# Tuning a minibinder against a DUF4384 protein

The target, a DUF4384 domain-containing protein from the Bacteroidota/Chlorobiota group (possibly just one domain of it): MMNKTIFKIIAISLFSLFVYSKSNAQCIDLVKDKGFTYLDTSKYVPEARFNALPLREGDDVDIYKSFFKGRKYRIVVVAAENMPKLNFKVTNFQRQVLYDSSITKMESWDFTSEMNQNLIISVFVPKQSDKKKKPESGCVAVVIGSIY

The starting design, an 80-residue minibinder: MKLTVVFFRSSGGYIHLTEEQVEEIMKDFSEEEREIFRQILKDFGDVESIKVPAEDFLMELSKKLPNVDFILIRDDDDDQ

Predicted complex (target, then binder):
Amino acid sequence: MMNKTIFKIIAISLFSLFVYSKSNAQCIDLVKDKGFTYLDTSKYVPEARFNALPLREGDDVDIYKSFFKGRKYRIVVVAAENMPKLNFKVTNFQRQVLYDSSITKMESWDFTSEMNQNLIISVFVPKQSDKKKKPESGCVAVVIGSIY
Amino acid sequence: MKLTVVFFRSSGGYIHLTEEQVEEIMKDFSEEEREIFRQILKDFGDVESIKVPAEDFLMELSKKLPNVDFILIRDDDDDQ
């Protein structure tokens, strides 16, 4: 048997590694389908990076971000259809809660930043009460845009 | 300046970093941003095997590197 057979086996292994590392691409559709619609990109300019990643039930994620004086922002949290309803909070570094979606029942928040400040966007994926069910996992996106 | 996003994972309220992870984080930083990041690492942890308190570390990073977003993924609820 010639070296070509060994070469094909090596190439297949490298392709498997490449496919394994592509997981980020699957969450971009959530941004384009729900995220941009809820943001309303006709009014809000989305930030250049999108926080879109797969999460599981029970995951707790904090985004530490600077917000600049005088800009109007919209924060939108969207999730894949199979995910439980997500909640998010926005807090400042003095631990004051500025927004809590579990109270408003809205997955978006509009605010004007009255000062340069750092805020924490906390996203929590609730666990189902039925411990026998396999935990759901799926894409979540936090899409942030501004009007300057 | 381009907005950068950096991911951390914590367990028990701490982030554990290797030197390789620190270099990977800094690869897209400017030299000024690298110096700021190194100083904050020094303030909160050891030089070689870095264990830092996640929330205090990220608050300082966010204050000093306003063009970088930091994402913390917590595996547990033990910081309650």
């Amino acid at each position: 048997m010639m070296n070509k057979t060994i070469f094909k086996i090596i190439a297949i292994s490298l392709f498997s590694l490449f496919v394994y590392s592509k997981s980020n691409a699957q969450c971009i559709d959530l941004v384009k389908d729900k995220g941009f619609t809820y943001l309303d990109t006709s009014k809000y300019v989305p930030e250049a990076r999108f926080n879109a990643l797969p999460l599981r039930e029970g995951d707790d994620v904090d985004i530490y971000k600077s917000f600049f004086k005088g800009r109007k922002y919209r924060i939108v949290v969207v999730a894949a259809e199979n995910m439980p309803k997500l909640n998010f909070k926005v807090t400042n570094f003095q631990r004051q809660v500025l927004y809590d979606s579990s109270i408003t029942k809205m997955e978006s928040w509009d605010f004007t930043s009255e000062m340069n400040q750092n805020l924490i966007i906390s996203v929590f994926v609730p666990k189902q009460s039925d411990k026998k069910k396999k935990p759901e996992s799926g894409c979540v996106a936090v899409v942030i845009g501004s009007i300057y | 300046m381009k907005l950068t996003v950096v991911f951390f994972r914590s367990s028990g309220g701490y982030i554990h970093l290797t030197e390789e992870q620190v270099e990977e984080i800094m690869k897209d930083f400017s030299e000024e941003e690298r110096e700021i990041f190194r100083q904050i690492l020094k303030d909160f942890g050891d030089v070689e095997s870095i264990k830092v308190p996640a929330e205090d570390f990220l608050m300082e990073l966010s204050k000093k590197l306003p063009n970088v977003d930091f994402i913390l993924i917590r595996d547990d609820d033990d910081d309650q």

The site centers on a target strand running from Asp60 to Ser66. The binder lays its fourth strand alongside, with backbone hydrogen bonds from its Phe70, Leu72 and Arg74 to the target's Tyr64, Asp62 and Asp60. On one side of this pairing, the binder's third helix meets the target's Tyr64, Phe93 and Asn118. On the other, binder side chains reach the target's Arg49, Asn51, Leu53 and Ile63.

All structures and binding changes here are computed, and none is measured at the bench. Each candidate makes its swaps on the baseline, the best design so far, and is compared with it.

1. The first candidate pairs L3T with L72I. The binder's Leu3 rests against the target's Glu47, and Leu72 makes a backbone hydrogen bond with the target's Asp62. Predicted binding is about the same, so the baseline stays. Thr3 lies against the target's Arg49, while Ile72 keeps the backbone bond and adds packing on Asp62. A bond made by the main chain probably cares little which of these similar side chains is present.

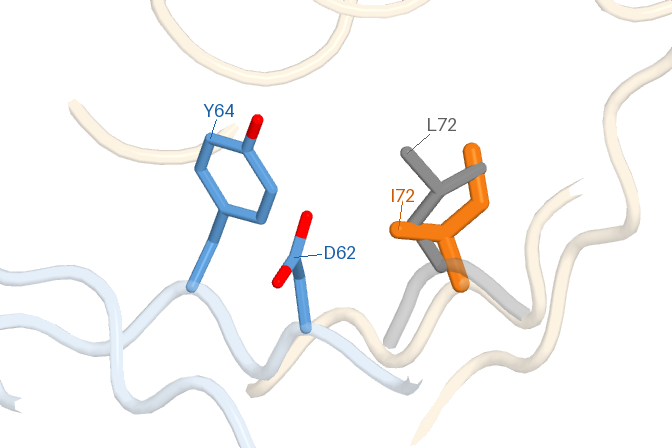
L72I beside the target's Asp62 and Tyr64, with the old side chain in gray, the new one in orange and target residues in blue. The close-ups each come from a single predicted structure, whose polar contacts are dashed; the text goes by what most predictions agree on, which may be fewer bonds.

2. M59K and S62N both change the third helix, where Met59 packs on the target's Phe93 and Ser62 hydrogen-bonds to its Ser66 and Asn118. The modelled interface deteriorates, and both swaps are dropped. In a shifted pose, Asn62 bonds to Ser66 but only packs against Asn118. Lys59 still touches Phe93, yet brings a positive charge near the target's Arg95. That repulsion is a plausible cost, though neither swap is tested alone.

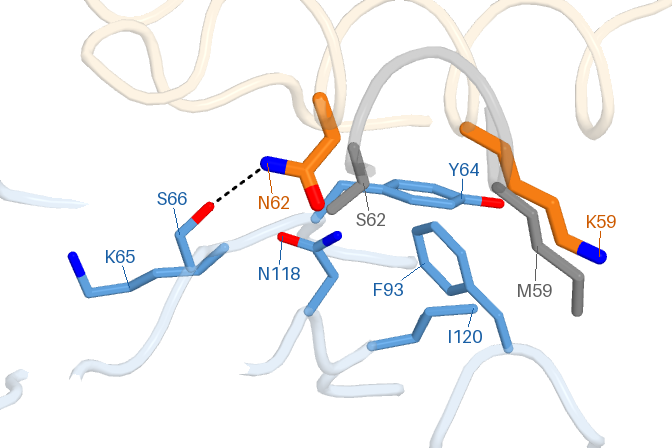
S62N and M59K with the target's Tyr64, Lys65, Ser66, Phe93, Asn118 and Ile120.

3. Next come F7I and M59F. The binder's Phe7 only grazes the target's Leu53, and Met59 sits on Phe93. The pair is computed to be neutral and is not kept. The binder moves, with Ile7 brushing the target around Val19 and Tyr20, and Phe59 spreading across its Tyr64, Phe93, Arg95 and Ile120. There seems to be room for a ring here, but the wider contact brings this pair no advantage.

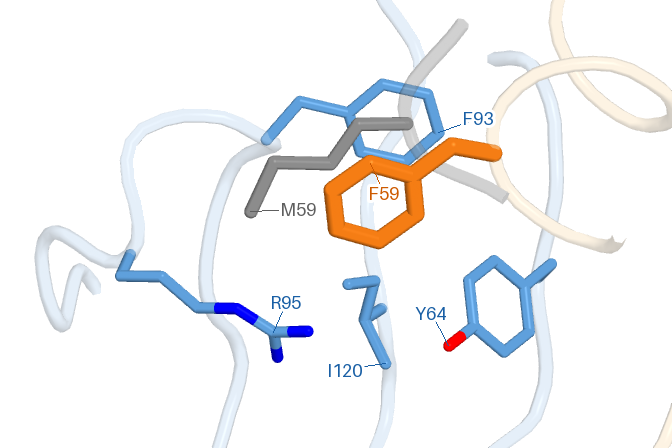
M59F among the target's Tyr64, Phe93, Arg95 and Ile120.

4. L58F puts a ring in place of the binder leucine that packs on the target's Tyr64. This swap is predicted to weaken binding and is discarded. Phe58 still meets Tyr64, but the pose changes and the binder's Ser62 loses its backbone hydrogen bond to Asn118. The larger side chain may be nudging the helix out of position.

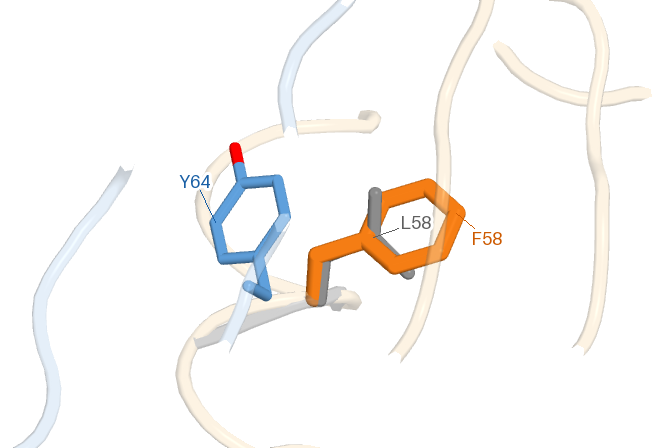
L58F at the target's Tyr64, with the old binder laid onto the new pose.

5. R74W replaces a binder arginine that pairs its backbone with the target's Asp60 and forms salt bridges to Asp60 and Asp62. Predicted binding holds level, leaving the baseline in place. With the pose adjusted, Trp74 retains the backbone bond, lies over both aspartates and hydrogen-bonds to Asp62. These contacts may make up for the lost charge pairing.

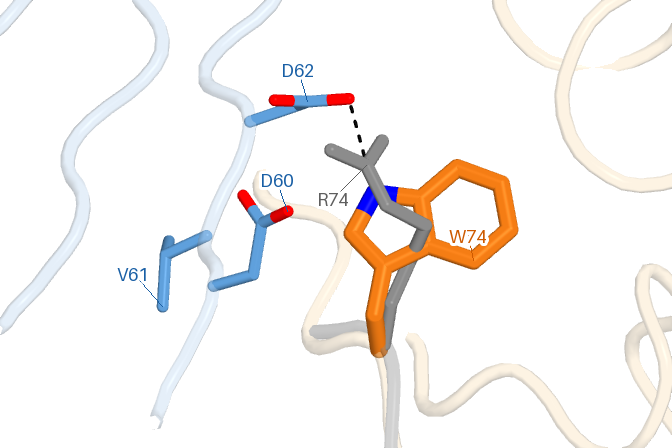
R74W with the target's Asp60, Val61 and Asp62.

6. T4S and D77E are conservative swaps at the binder's Thr4, which just brushes the target's Arg49, and Asp77, which has no lasting target contact. There is no predicted gain or loss, and neither is retained. Ser4 and Glu77 are as uninvolved as the residues they replace, which likely explains the tie.

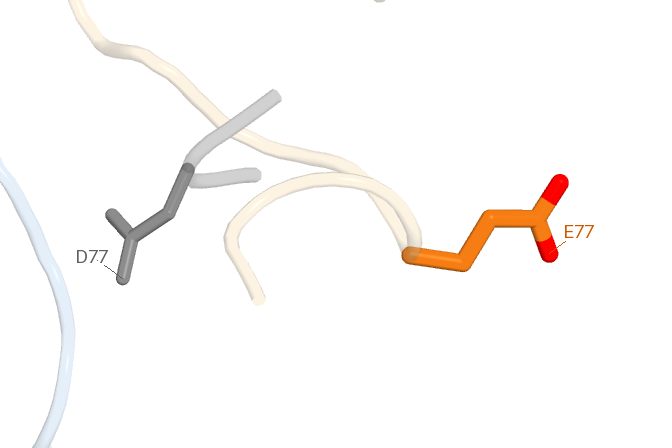
D77E, with the old binder laid onto the new pose and no target residue near enough to draw.

7. E55I removes a negative charge on the third helix that sits near the target's likewise negative Asp62. The change is computed to be unfavorable, so Glu55 stays. The binder shifts, its Ser62 gains packing on the target's Tyr64, and Ile55 makes only glancing contact with that ring. Relieving a repulsion sounds helpful, but the target's positive Arg95 is also in the neighborhood, and the glutamate may have been complementing it.

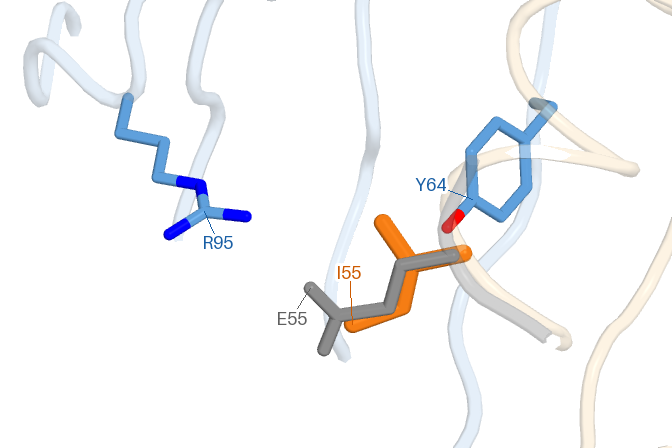
E55I near the target's Tyr64 and Arg95, with the old binder laid onto the new pose.

8. M1S changes the binder's first residue, which makes no consistent contact with the target. The modelled interface improves, and this candidate becomes the baseline. The pose shifts, but Ser1 has no steady partner either, so its contacts do not explain the gain. Any effect is probably indirect.

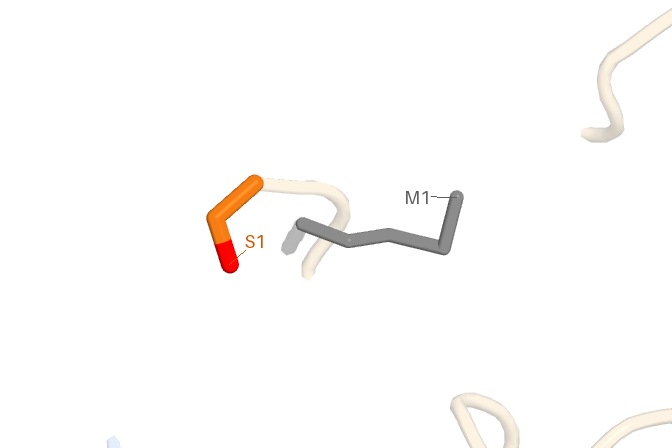
M1S, with no target residue close enough to be drawn.

9. S62Q lengthens the binder serine that, in the new baseline, hydrogen-bonds to the target's Asn118. Predicted binding is essentially unchanged, and the serine remains. In a shifted pose, Gln62 bonds to the target's Ser66 and packs along Tyr64, Lys65, Phe93 and Asn118. It appears to trade one set of interactions for another of similar worth.

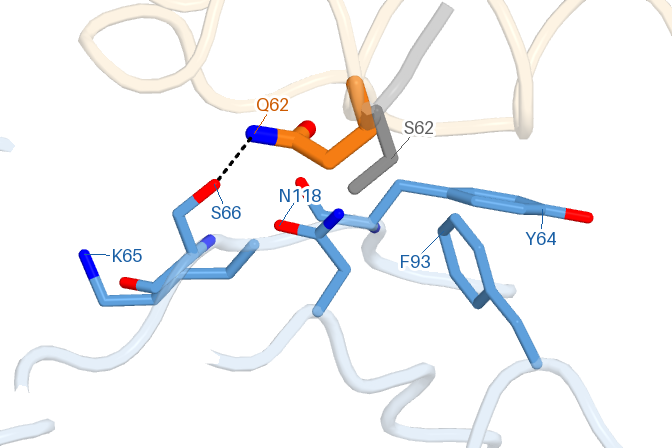
S62Q with the target's Tyr64, Lys65, Ser66, Phe93 and Asn118.

10. R74F revisits the binder's Arg74, now backbone-bonded to the target's Asp60 and salt-bridged to Asp62. The swap is computed to make little difference and is set aside. The binder repositions, and Phe74 keeps the backbone bond while covering Asp60, Val61 and Asp62. Together with the tryptophan, this suggests that a broad ring can stand in for the positive charge.

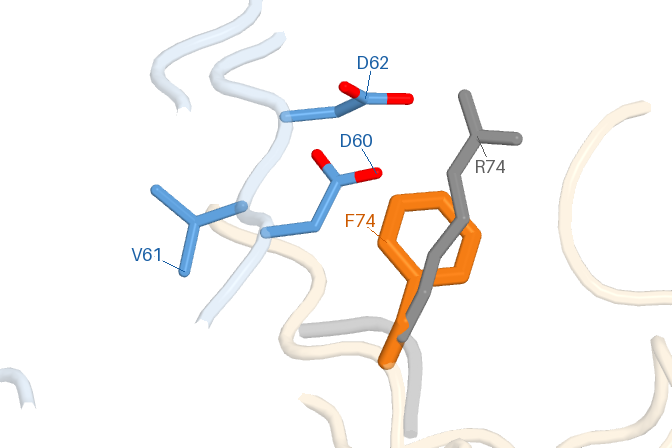
R74F over the target's Asp60, Val61 and Asp62.

11. This candidate combines Q21N and D69E. The binder's Gln21 has no regular partner, whereas Asp69 salt-bridges to the target's Arg49 and Lys65 and hydrogen-bonds to Asn51, though it also lies near the target's negative Glu47. The modelled interface is about as good as before, and the baseline stands. Glu69 keeps the Asn51 bond and packs on Ile63 and Lys65, but the salt bridges go as the pose moves. Asn21 now touches the target's Leu17, so new packing may offset what is lost.

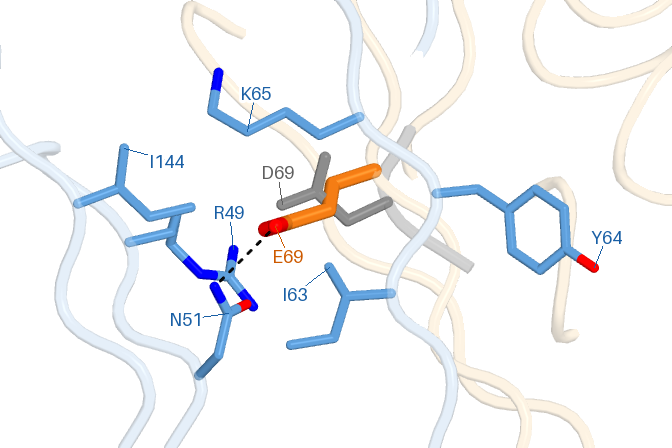
D69E with the target's Arg49, Asn51, Ile63, Tyr64, Lys65 and Ile144.

12. L58F returns, joined by R74Q. The binder's Leu58 rests on the target's Tyr64, and Arg74 engages Asp60 and Asp62. The result is a predicted loss, and the pair is dropped. Phe58 stays on Tyr64, while Gln74 keeps only its backbone bond. The binder shifts, gaining contacts with the target's Leu55 and Arg56 but losing the packing of its own Leu3, Val5 and Phe7. Since L58F is unfavorable alone, the glutamine's share is unclear.

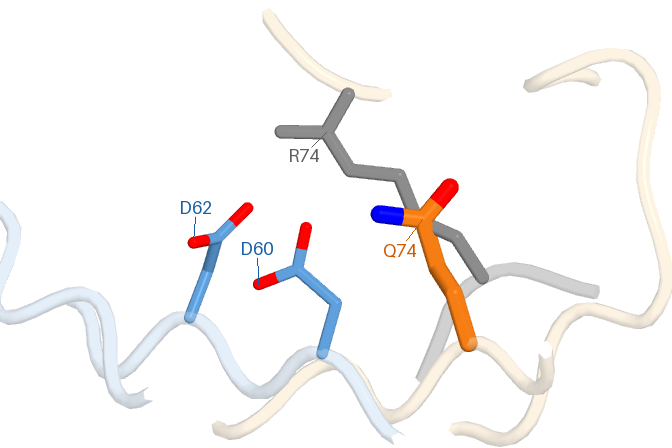
R74Q beside the target's Asp60 and Asp62, with the old binder laid onto the new pose.

13. D69E and F70M alter neighbors on the binder's fourth strand: Asp69, between the target's Arg49 and Lys65, and Phe70, backbone-bonded to Tyr64. Predicted binding is weaker, so neither goes forward. Glu69 bridges to Arg49 but no longer to Lys65, and Met70 keeps the backbone bond and packs on Tyr64. The shifted binder also loses its contacts from Leu3 to Ala48 and Phe7 to Leu53, plus Ser62's backbone bond to Asn118. D69E was tolerated in candidate 11, which casts suspicion on F70M or the combination.

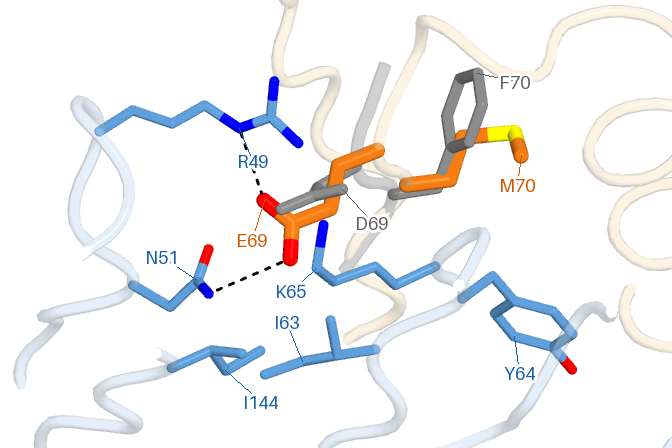
D69E and F70M with the target's Arg49, Asn51, Ile63, Tyr64, Lys65 and Ile144.

14. V47E and R74K change the binder's Val47, a loop residue with no stable target contact, and Arg74, whose salt bridge is to the target's Asp62. Together they are predicted to strengthen binding, and both enter the baseline. The binder's Glu47 finds no steady partner, while Lys74 holds the backbone bond and forms salt bridges with both Asp60 and Asp62. Its fit to this acidic pair is a likely reason, but the two swaps cannot be credited separately.

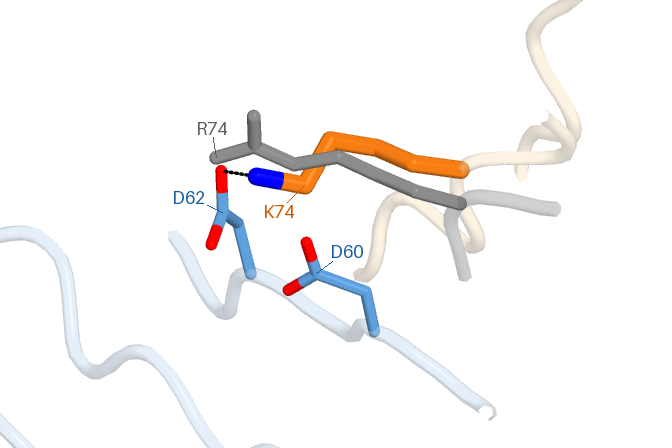
R74K with the target's Asp60 and Asp62.

15. L3P comes with S62Q. The binder's Leu3 now packs on the target's Ala48 and Arg49, and Ser62 bonds to Ser66 and Asn118. Predicted binding stays much the same, and the baseline holds. Pro3 covers the same residues as the leucine. Gln62 packs much as it did before and hydrogen-bonds to Ser66 and the backbone of Lys65, again apparently an even trade.

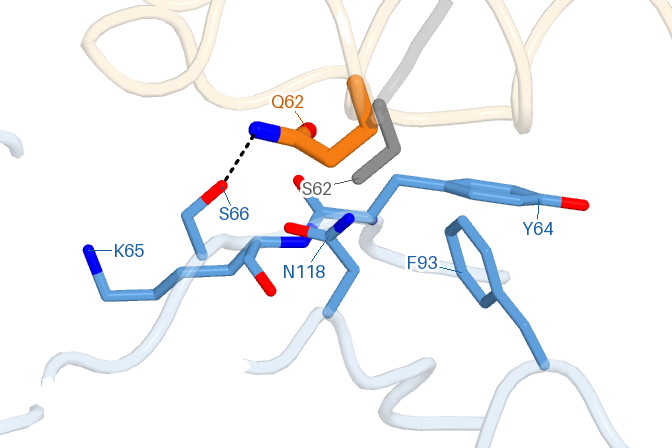
S62Q among the target's Tyr64, Lys65, Ser66, Phe93 and Asn118.

16. D28K reverses the charge of a binder loop residue that skims the target's Tyr20. The swap is computed to be neutral and is not adopted. Lys28 makes no lasting contact, while the binder's Ser62 gains packing on Phe93 and loses its backbone bond to Ser66. Position 28 seems too peripheral for its charge to matter much.

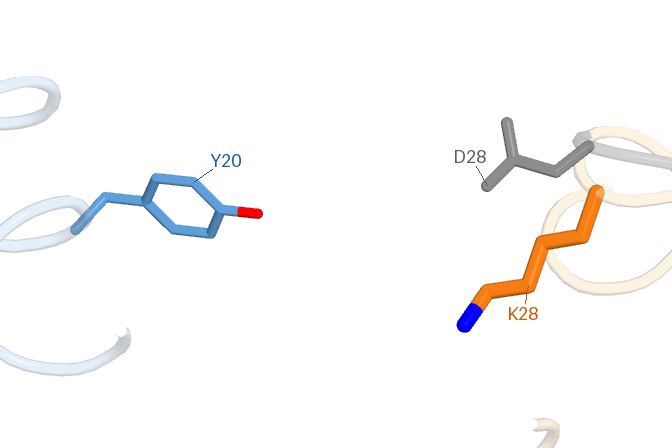
D28K and the target's Tyr20.

17. T4G and I73V trim the binder's Thr4, at the fringe of the target's Arg49, and Ile73, which packs on its Leu53. The modelled interface neither improves nor deteriorates, so the baseline is unchanged. The pose moves, Val73 only grazes Leu53, Asp60 and Val61, and the binder's Leu3 lets go of Ala48 and Arg49. These packing contacts appear to have some slack.

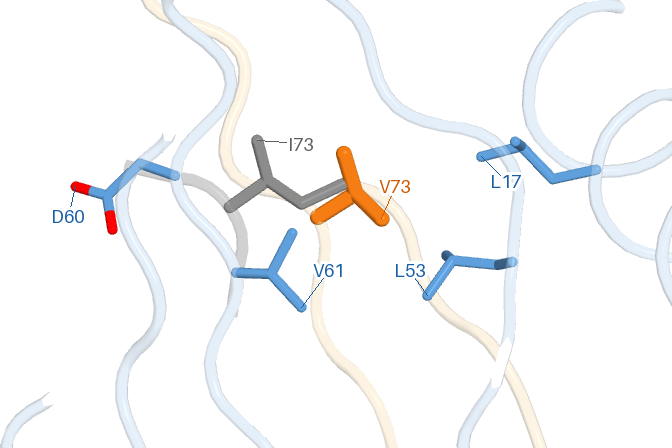
I73V with the target's Leu17, Leu53, Asp60 and Val61.

18. K27A removes a charge from the binder's first helix, at a position with no steady target contact. Predicted binding is on a par with the baseline, and Lys27 stays. The alanine has no partner either, so the target probably notices little.

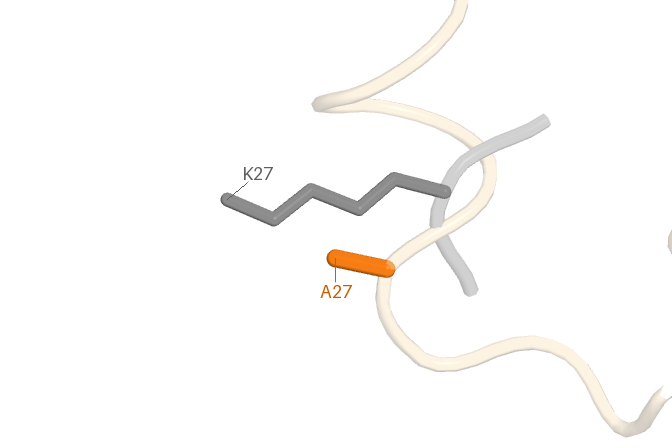
K27A, with no target residue within drawing distance.

19. T4G is paired with L58A, shrinking the binder's Thr4, near the target's Arg49, and Leu58, on its Tyr64. No real change is predicted, and the swaps are left out. Ala58 still touches Tyr64, and the binder's Met59, Ser62 and Leu72 now pack on that ring too, while Leu3 again loses its contacts. Neighbors seem able to compensate for a smaller residue at 58, whereas a larger one may not fit.

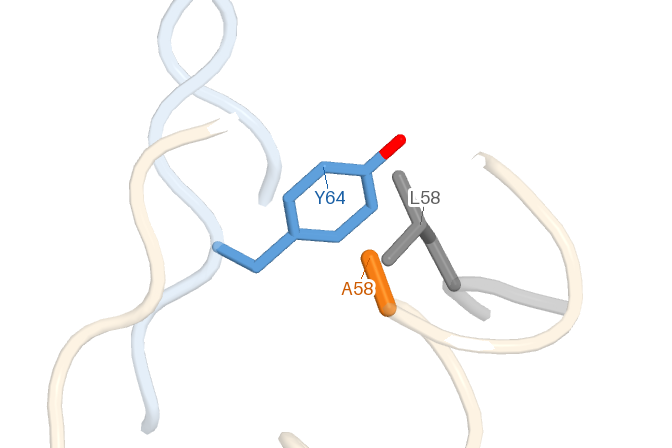
L58A against the target's Tyr64.

The best design overall is candidate 14, carrying M1S, V47E and R74K: SKLTVVFFRSSGGYIHLTEEQVEEIMKDFSEEEREIFRQILKDFGDEESIKVPAEDFLMELSKKLPNVDFILIKDDDDDQ

Its predicted binding is stronger than the starting design's, and its interface is modelled with confidence. Of the three changed residues, only Lys74 is in steady contact with the target. The binder's Glu55, unchanged, forms a salt bridge with the target's Arg95 in this model.

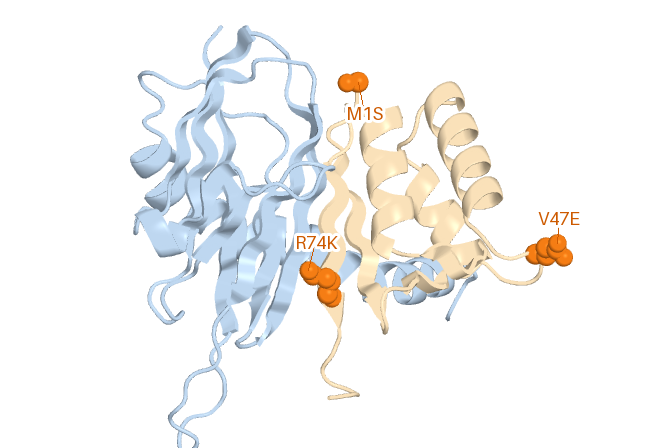
The final complex, with the target in pale blue, the binder in pale orange and side chains that differ from the start as orange spheres.

So what does this target want? The predictions favor a binder strand paired through positions 70, 72 and 74 with the target's Tyr64, Asp62 and Asp60, with hydrophobic residues at 71 and 73 against its Ile63 and Leu53. At 74 they favor lysine facing the two aspartates, though its gain came alongside V47E, and aromatic rings do about as well as arginine. Aspartate at 69 suits the target's Arg49, Lys65 and Asn51, and glutamate there brings no predicted benefit.

On the helix, the predictions favor glutamate at 55 near the target's Arg95, leucine or something smaller at 58 against Tyr64, a hydrophobic side chain at 59 on Phe93, and serine or glutamine at 62 by Ser66 and Asn118. They argue against isoleucine at 55, phenylalanine at 58, and the pairs M59K with S62N and D69E with F70M. Extra packing alone is a poor guide, since several swaps touch more of the target with no predicted gain.